A lysine, with an aspartate next in line, projects from a strand of the SET domain-containing protein from Agaricomycetes, marking the site where a helical, 90-residue minibinder is modelled. All structures here are computed, and every verdict on binding comes from prediction rather than measurement.

Target: MSGSRSTNSRSLRTDKHTNSLLPIPSSSRNRRVPSRWPRDVTFLAALQYSPSIPHDVLALLRGTGSTRSSATANAGSRANVTSPTPVAIRLIDSPSHPAHGQMGLFANKKIPPHTHIIDYLGEVHTDDRPKSNYDLSLYRSQDGLINVGIDASCMGNEARFVNDYRGIKAKPNAMFKDSTISSQGELGMAVWSGCQAISKGEEILVSYGKSWWNARH

Starting binder: MSIEDIRMKHKFKNAVIRLLEEAEWSLDSTKFYINKAKEIIKALKEIGSKNAKKLEKIAKKWLKILKKSLKEGKPYEKEYKEIIKEIDKV

Predicted starting complex, target first:
């Protein structure tokens, strides 16, 4: 779990280019942009792969039996692109919350324990992204020479707004984990609930990884 | 090594690395990875190749470590690093 995602106090440095040159996949047209979605971030319904990714790396990421429709259909749950997600983004207006004035991720309905909540979508890339506060590690090659991230700084879905639990609650109620493990499925990251259900209206909170904390210390 | 072997090797190694990258031990994460290890073992058995059998043996070791971690409520980072080294040798 990459710790390169910043606290929400740093997210104000998001890319503001409204005329993004990044293509919008045709599959993303099937899912409505969420309410209160920021103007400077392109909403995605599927991972956007950088054209610079080497073909052999792309094959490892997407799988041998994967197709466009299979990848979107198999993104870690029974949900399809037309199903409502169990989450909503909301402005955080509590002054004591570390992300006051920014967005957070909230349960839109009760979420059972041990449940895939939502994939973490963004740009899949292999270059260094030291200025990104939304770059989540996806894959590292055996020799360490290829590092793949999912960068949600310019494009993504609701998952980019998930906050760390520290300063808000005593423990997290959710986790960043892999979205699938089948030998033929697309590699991905997702938010999963823990051993307790998450109530409707409750903020979804994770524990950021060592890399994120090391960058703050 | 077949493409299936290569993909399962990478998926298995990445799962162990993600566990190592967690800032703190948690019950929820440990239970998640116990289930992940079982899924990896099942997938490797279905492949059945020479390399998949080697990886399956390593995954069973990892599962034992995870179950101990769950029982004792603590991480086993040295043991997870050794699992990664064993995976790399396949």
């Amino acid at each position: 779990m990459s710790g390169s995602r910043s606290t929400n106090s740093r997210s104000l440095r998001t890319d503001k280019h409204t005329n993004s040159l990044l293509p919008i996949p045709s599959s993303s047209r099937n899912r409505r942009v969420p309410s209160r979605w920021p103007r400077d971030v392109t909403f995605l319904a599927a991972l956007q792969y950088s054209p610079s990714i080497p073909h052999d790396v792309l094959a490892l990421l997407r799988g041998t039996g994967s197709t466009r429709s299979s990848a979107t259909a198999n993104a870690g749950s029974r949900a399809n692109v037309t199903s409502p997600t169990p989450v909503a983004i909301r402005l955080i207006d509590s002054p004591s919350h570390p992300a006051h004035g920014q967005m957070g991720l909230f349960a839109n309905k009760k979420i059972p324990p041990h449940t895939h909540i939502i994939d973490y979508l963004g740009e899949v890339h292999t270059d260094d992204r030291p200025k990104s506060n939304y770059d989540l590690s996806l894959y590292r090659s055996q020799d360490g020479l290829i590092n793949v991230g999912i960068d949600a700084s310019c494009m993504g879905n609701e998952a980019r707004f998930v906050n760390d639990y520290r300063g808000i609650k005593a423990k997290p109620n959710a986790m960043f984990k892999d979205s699938t493990i089948s030998s033929q499925g697309e590699l991905g990251m997702a938010v999963w609930s823990g051993c307790q259900a998450i109530s409707k209206g409750e903020e979804i909170l994770v524990s950021y990884g060592k890399s994120w904390w090391n960058a703050r210390h | 090594m077949s493409i299936e072997d290569i993909r399962m090797k990478h998926k298995f190694k990445n799962a162990v690395i993600r566990l190592l990258e967690e800032a703190e031990w948690s019950l929820d994460s440990t239970k998640f990875y116990i289930n992940k290890a079982k899924e990896i073992i099942k997938a490797l058995k279905e492949i059945g190749s020479k390399n998949a059998k080697k990886l399956e043996k390593i995954a069973k070791k990892w599962l034992k470590i995870l179950k101990k971690s769950l029982k004792e409520g603590k991480p086993y980072e040295k043991e997870y690093k050794e699992i990664i080294k064993e995976i790399d040798k396949v």

Mutations are in the binder. Each mutant is made from, and compared with, the best design so far, called the reference.

Should I worry that R18→K/G73→A might wreck binding?

Result: Yes, binding is predicted to worsen greatly. On helix 1, R18 forms a salt bridge with target D178, lies against L138 and M189, and hydrogen-bonds to the S137 and L138 backbone. The mutant cannot be placed reliably. Lysine may be unable to match arginine's spread of hydrogen bonds, though changing loop residue G73, which has no lasting target contact, could also matter.

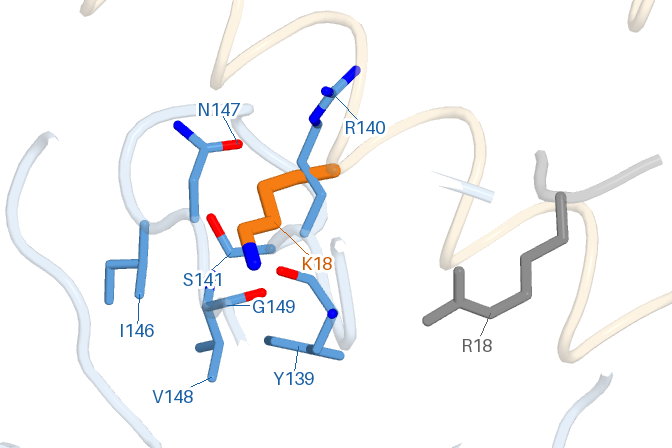
R18→K overlaid on the earlier pose, with the old side chain gray, the new one orange, and target residues including Y139, R140 and S141 blue. These views use one predicted model apiece and draw its polar contacts as dashes; only those that persist from model to model count as bonds in the text.

How does the Y33→K mutant bind compared with the reference?

Result: It is predicted to bind far more weakly. Y33 on helix 2 rests against target K177, and no dependable pose emerges after the swap. A lysine here probably sets like charges against each other.

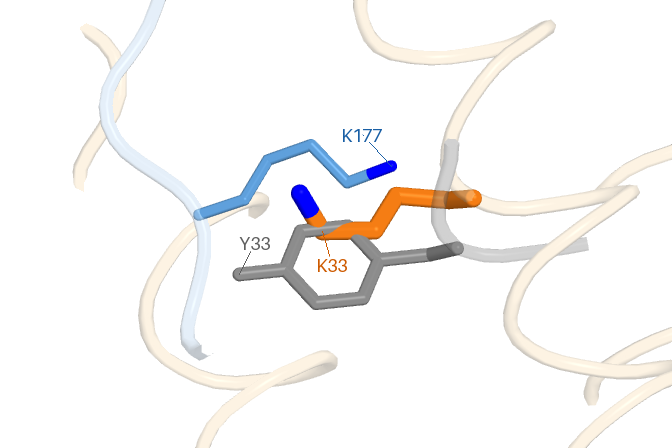
Y33→K beside target K177.

Suppose E21→I/E77→V were present. Would this be a poorer binder?

Result: Yes, a much poorer one in the model. Binder E21 and E77 form salt bridges with target R140 and K210, respectively. Hydrophobic replacements cannot pair with those charges, which may explain why the mutant's placement is uncertain.

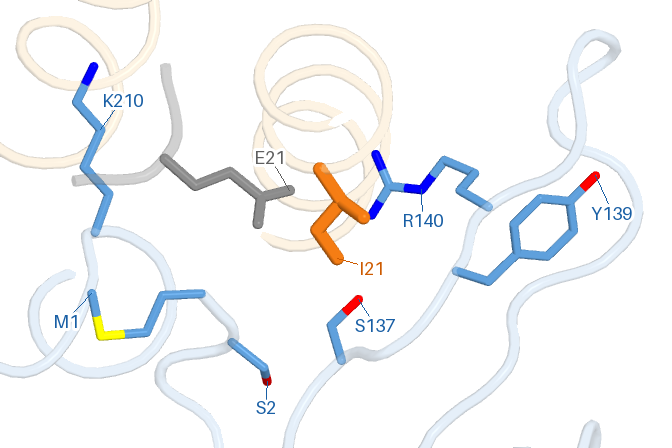
E21→I overlaid on the earlier pose, with target Y139, R140 and K210.

Is there reason to fear that K11→L/S29→E will spoil binding?

Result: No, predicted binding improves greatly, and this mutant becomes the reference. L11 gives up lysine's hydrogen bonds to the backbone of target S182 and G185, keeps touching I181 and L187, and adds D178. Position 29 trades a hydrogen bond with target K177 for contact with H114. The pose shifts, bringing binder I3 against target A59 and L60. Leucine plausibly suits its hydrophobic neighbours better than a charged residue does, but neither mutation is tested alone.

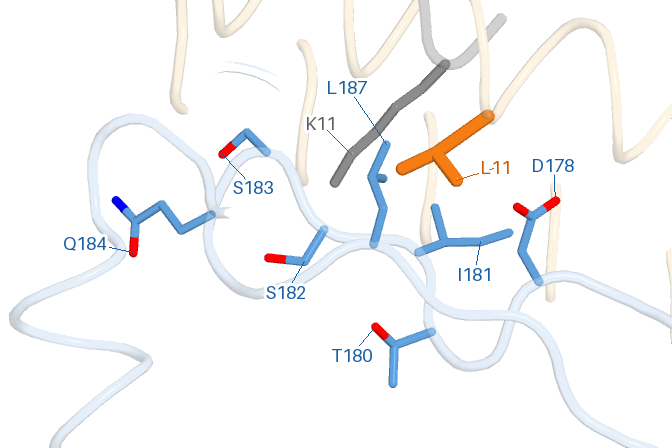
K11→L among target D178, I181 and L187.

How does binding of the I3→N/R7→V mutant compare with the reference?

Result: It is expected to be weaker. Binder R7 hydrogen-bonds to the target backbone at L60, L61 and S182 through G185, whereas valine only touches L60. N3 also loses isoleucine's contacts with target A59 and T64, so either mutation could contribute.

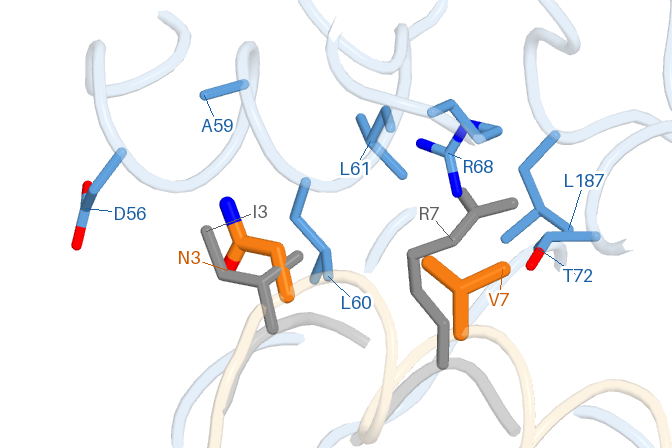
I3→N/R7→V with target A59, L60, L61 and L187.

With R7→T/Y33→Q in place, would the binder be poorer?

Result: Yes, far poorer by prediction. T7 touches target S183 but seems too short to reproduce arginine's backbone bonds. Q33 only grazes target K177, to which Y33 hydrogen-bonds in the reference.

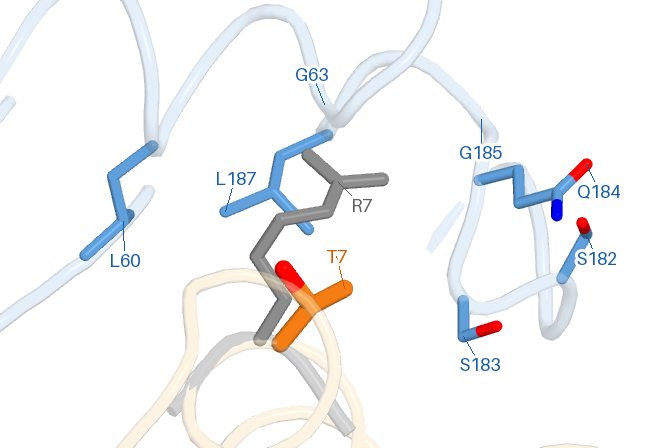
R7→T with target L60, S183 and G185.

Should I be concerned that H10→Y/S26→R might harm binding?

Result: Yes, computed binding falls sharply. Like histidine, Y10 bonds to the backbone of target L138 and leans on Y139. S26 only brushes target H114 and C195, and R26 finds no stable partner. Binder I3 loses target A59 and L60, but contacts at the mutated positions do not explain so large a drop.

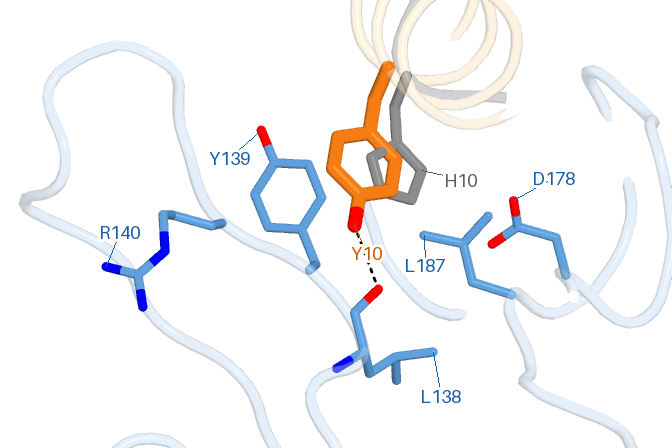
H10→Y near target L138, Y139 and L187.

How does the R7→Y mutant fare against the reference?

Result: Its predicted binding is much weaker. Tyrosine lies against target L60, S183 and L187, but of arginine's backbone hydrogen bonds it keeps only that to G185. A hydroxyl apparently cannot replace a guanidinium group, which donates in several directions.

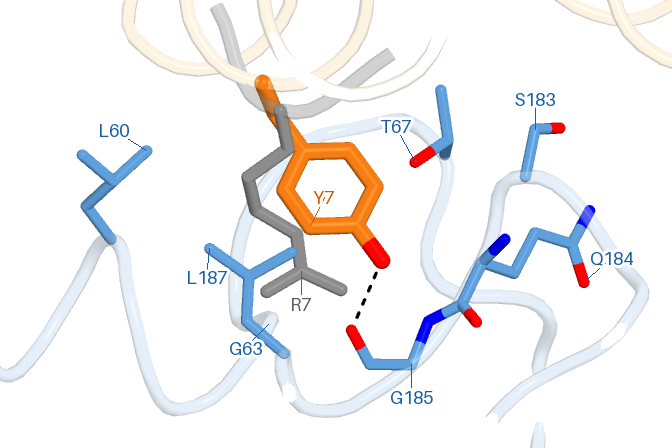
R7→Y with target L60, S183, G185 and L187.

If the binder carried E4→Q, would it bind less well?

Result: No, it is predicted to bind about as well, and the reference stays. Both side chains merely skim target S183 and Q184, suggesting that this charge matters little.

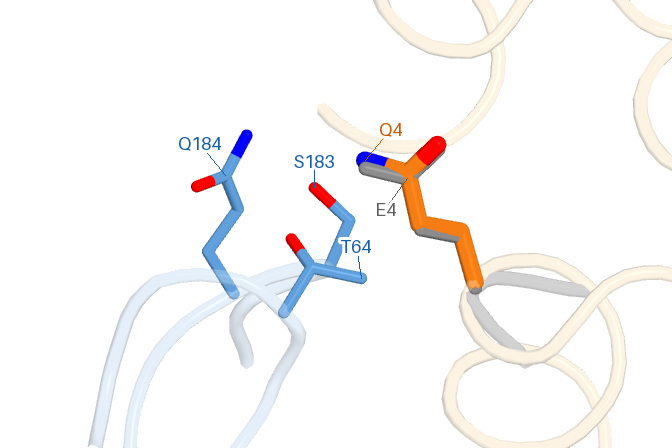
E4→Q near target T64, S183 and Q184.

Need I worry about R7→I undermining binding?

Result: Yes, a large loss is predicted. Isoleucine touches target L60 and T72, arginine's backbone bonds vanish, and the binder shifts, moving its M8 from target S182 and S183 to T72 and A75. R7 thus appears to anchor this end of helix 1.

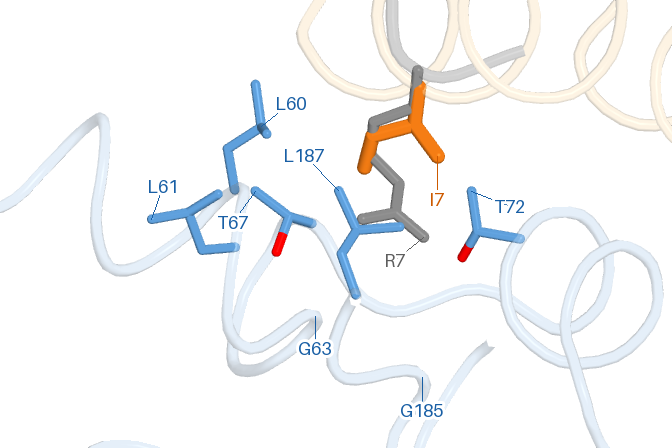
R7→I with target L60, T72 and L187.

How well does the R18→Y mutant bind relative to the reference?

Result: It is predicted to bind more tightly and becomes the new reference. In the pose adopted since K11→L/S29→E, R18 lies against target M175 and K177 and bonds to the F176 backbone, without its original salt bridge. Tyrosine keeps the M175 and K177 contacts, reaches target W212, and hydrogen-bonds to both the side chain and backbone of D178. The gain may reflect these contacts, the removal of a positive charge beside K177, or both.

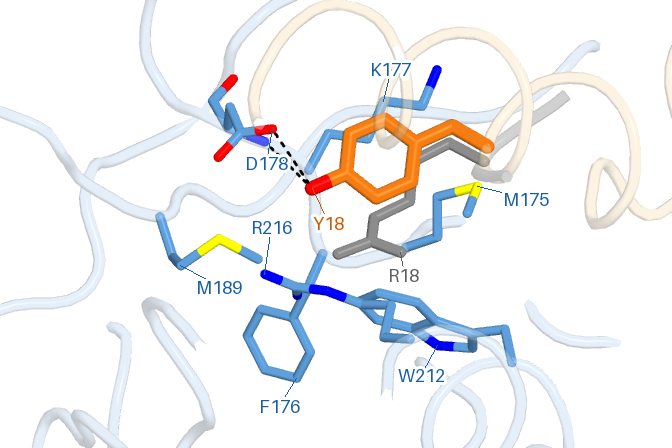
R18→Y among target M175, K177, D178 and W212.

Suppose E22→W/I40→M were introduced. Would binding suffer?

Result: Yes, the model makes this a poorer binder. W22 exchanges glutamate's salt bridge to target K177 for contact with A174, M175 and G194, while M40 loses isoleucine's hold on target I181. The new packing seemingly fails to repay those losses.

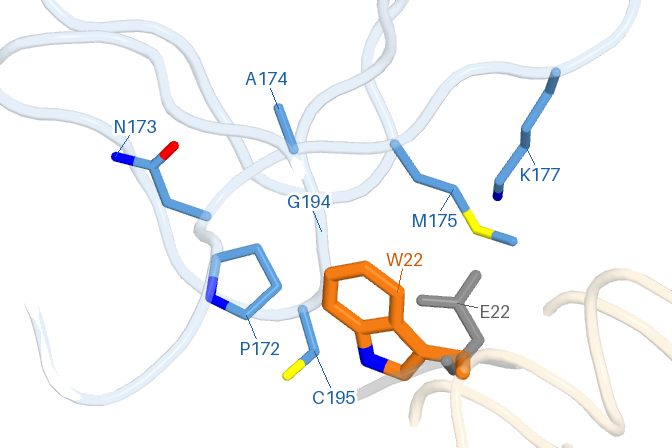
E22→W with target A174, M175, K177 and G194.

Should I fear for binding with Y18→D/F32→W?

Result: No, predicted binding is about the same, and the reference is kept. D18 retains target M175 and K177 but loses D178 and W212. W32 keeps phenylalanine's contacts with target H114 and W192 and adds a hydrogen bond to the H114 backbone. The mutations may offset each other, or aspartate may itself suit the nearby lysine.

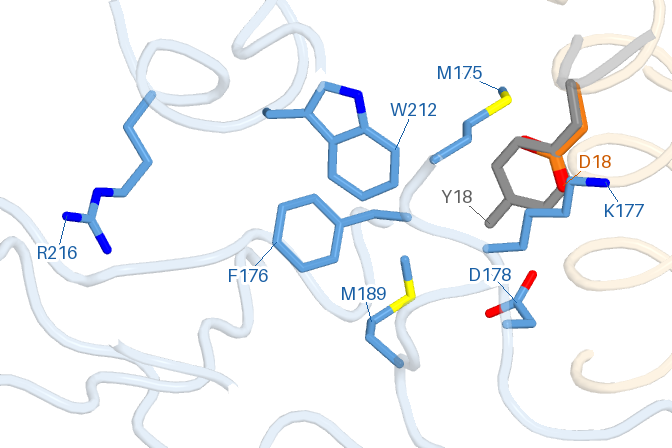
Y18→D among target M175, K177, D178 and W212.

How does the E22→Q/F32→G mutant measure up to the reference?

Result: It binds more weakly in the prediction. Q22 makes a backbone hydrogen bond with target K210 but lacks the salt bridge to K177. G32 has no side chain to rest on target H114 and W192, and may also loosen helix 2. The two effects cannot be separated.

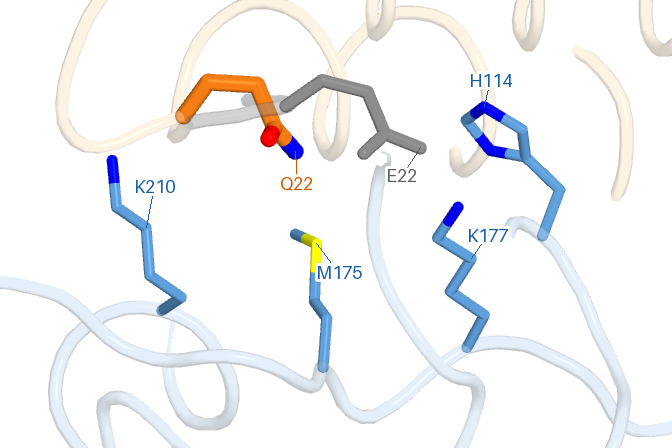
E22→Q with target M175, K177 and K210.

Would a binder carrying E4→K/M8→L be a poorer one?

Result: No, it is expected to be about as good, and the mutations are not carried forward. L8 sits against target S183 as methionine does. E4 also touches S183 in this reference, while K4 only brushes that loop and target T64. Both positions appear tolerant.

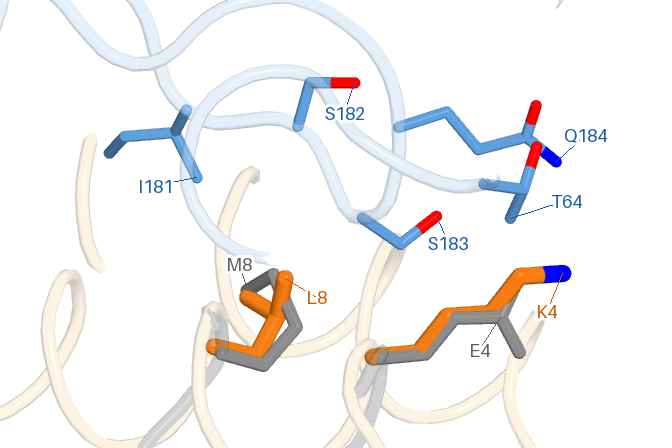
E4→K/M8→L near target T64, S183 and Q184.

The best design of the series carries K11→L/R18→Y/S29→E. Its interface is modelled with confidence, and its predicted binding is far better than that of the starting binder.

Final binder: MSIEDIRMKHLFKNAVIYLLEEAEWSLDETKFYINKAKEIIKALKEIGSKNAKKLEKIAKKWLKILKKSLKEGKPYEKEYKEIIKEIDKV

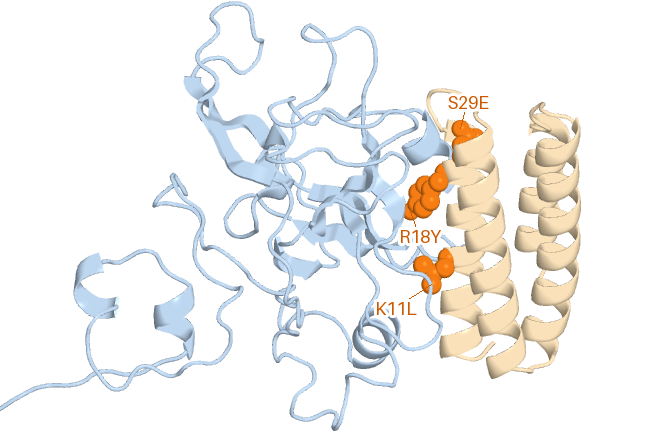
The whole final complex, with the target pale blue, the binder pale orange, and the side chains from K11→L/R18→Y/S29→E as orange spheres.

The predictions favor an interface carried largely by helix 1. Position 7 calls for arginine, which links the target backbone at L60 and L61 to the loop around S183. Leucine at 11 fits against target I181 and L187, although its benefit is seen only together with binder E29. Tyrosine is preferred to arginine at 18, where it spans target M175, K177, D178 and W212; aspartate does about as well there when accompanied by binder W32.

Around this core, the favored designs meet target K177 with an acid at 22 and tyrosine at 33, cover target H114 and W192 with an aromatic ring at 32, and set isoleucine at 40 against target I181. Except for position 33, that evidence comes from paired mutations. Positions 4 and 8 allow some variation.

The predictions argue against replacing binder R7, putting lysine at 33, or removing the acids at 21 and 77 together, and against the pairs R18→K/G73→A and H10→Y/S26→R.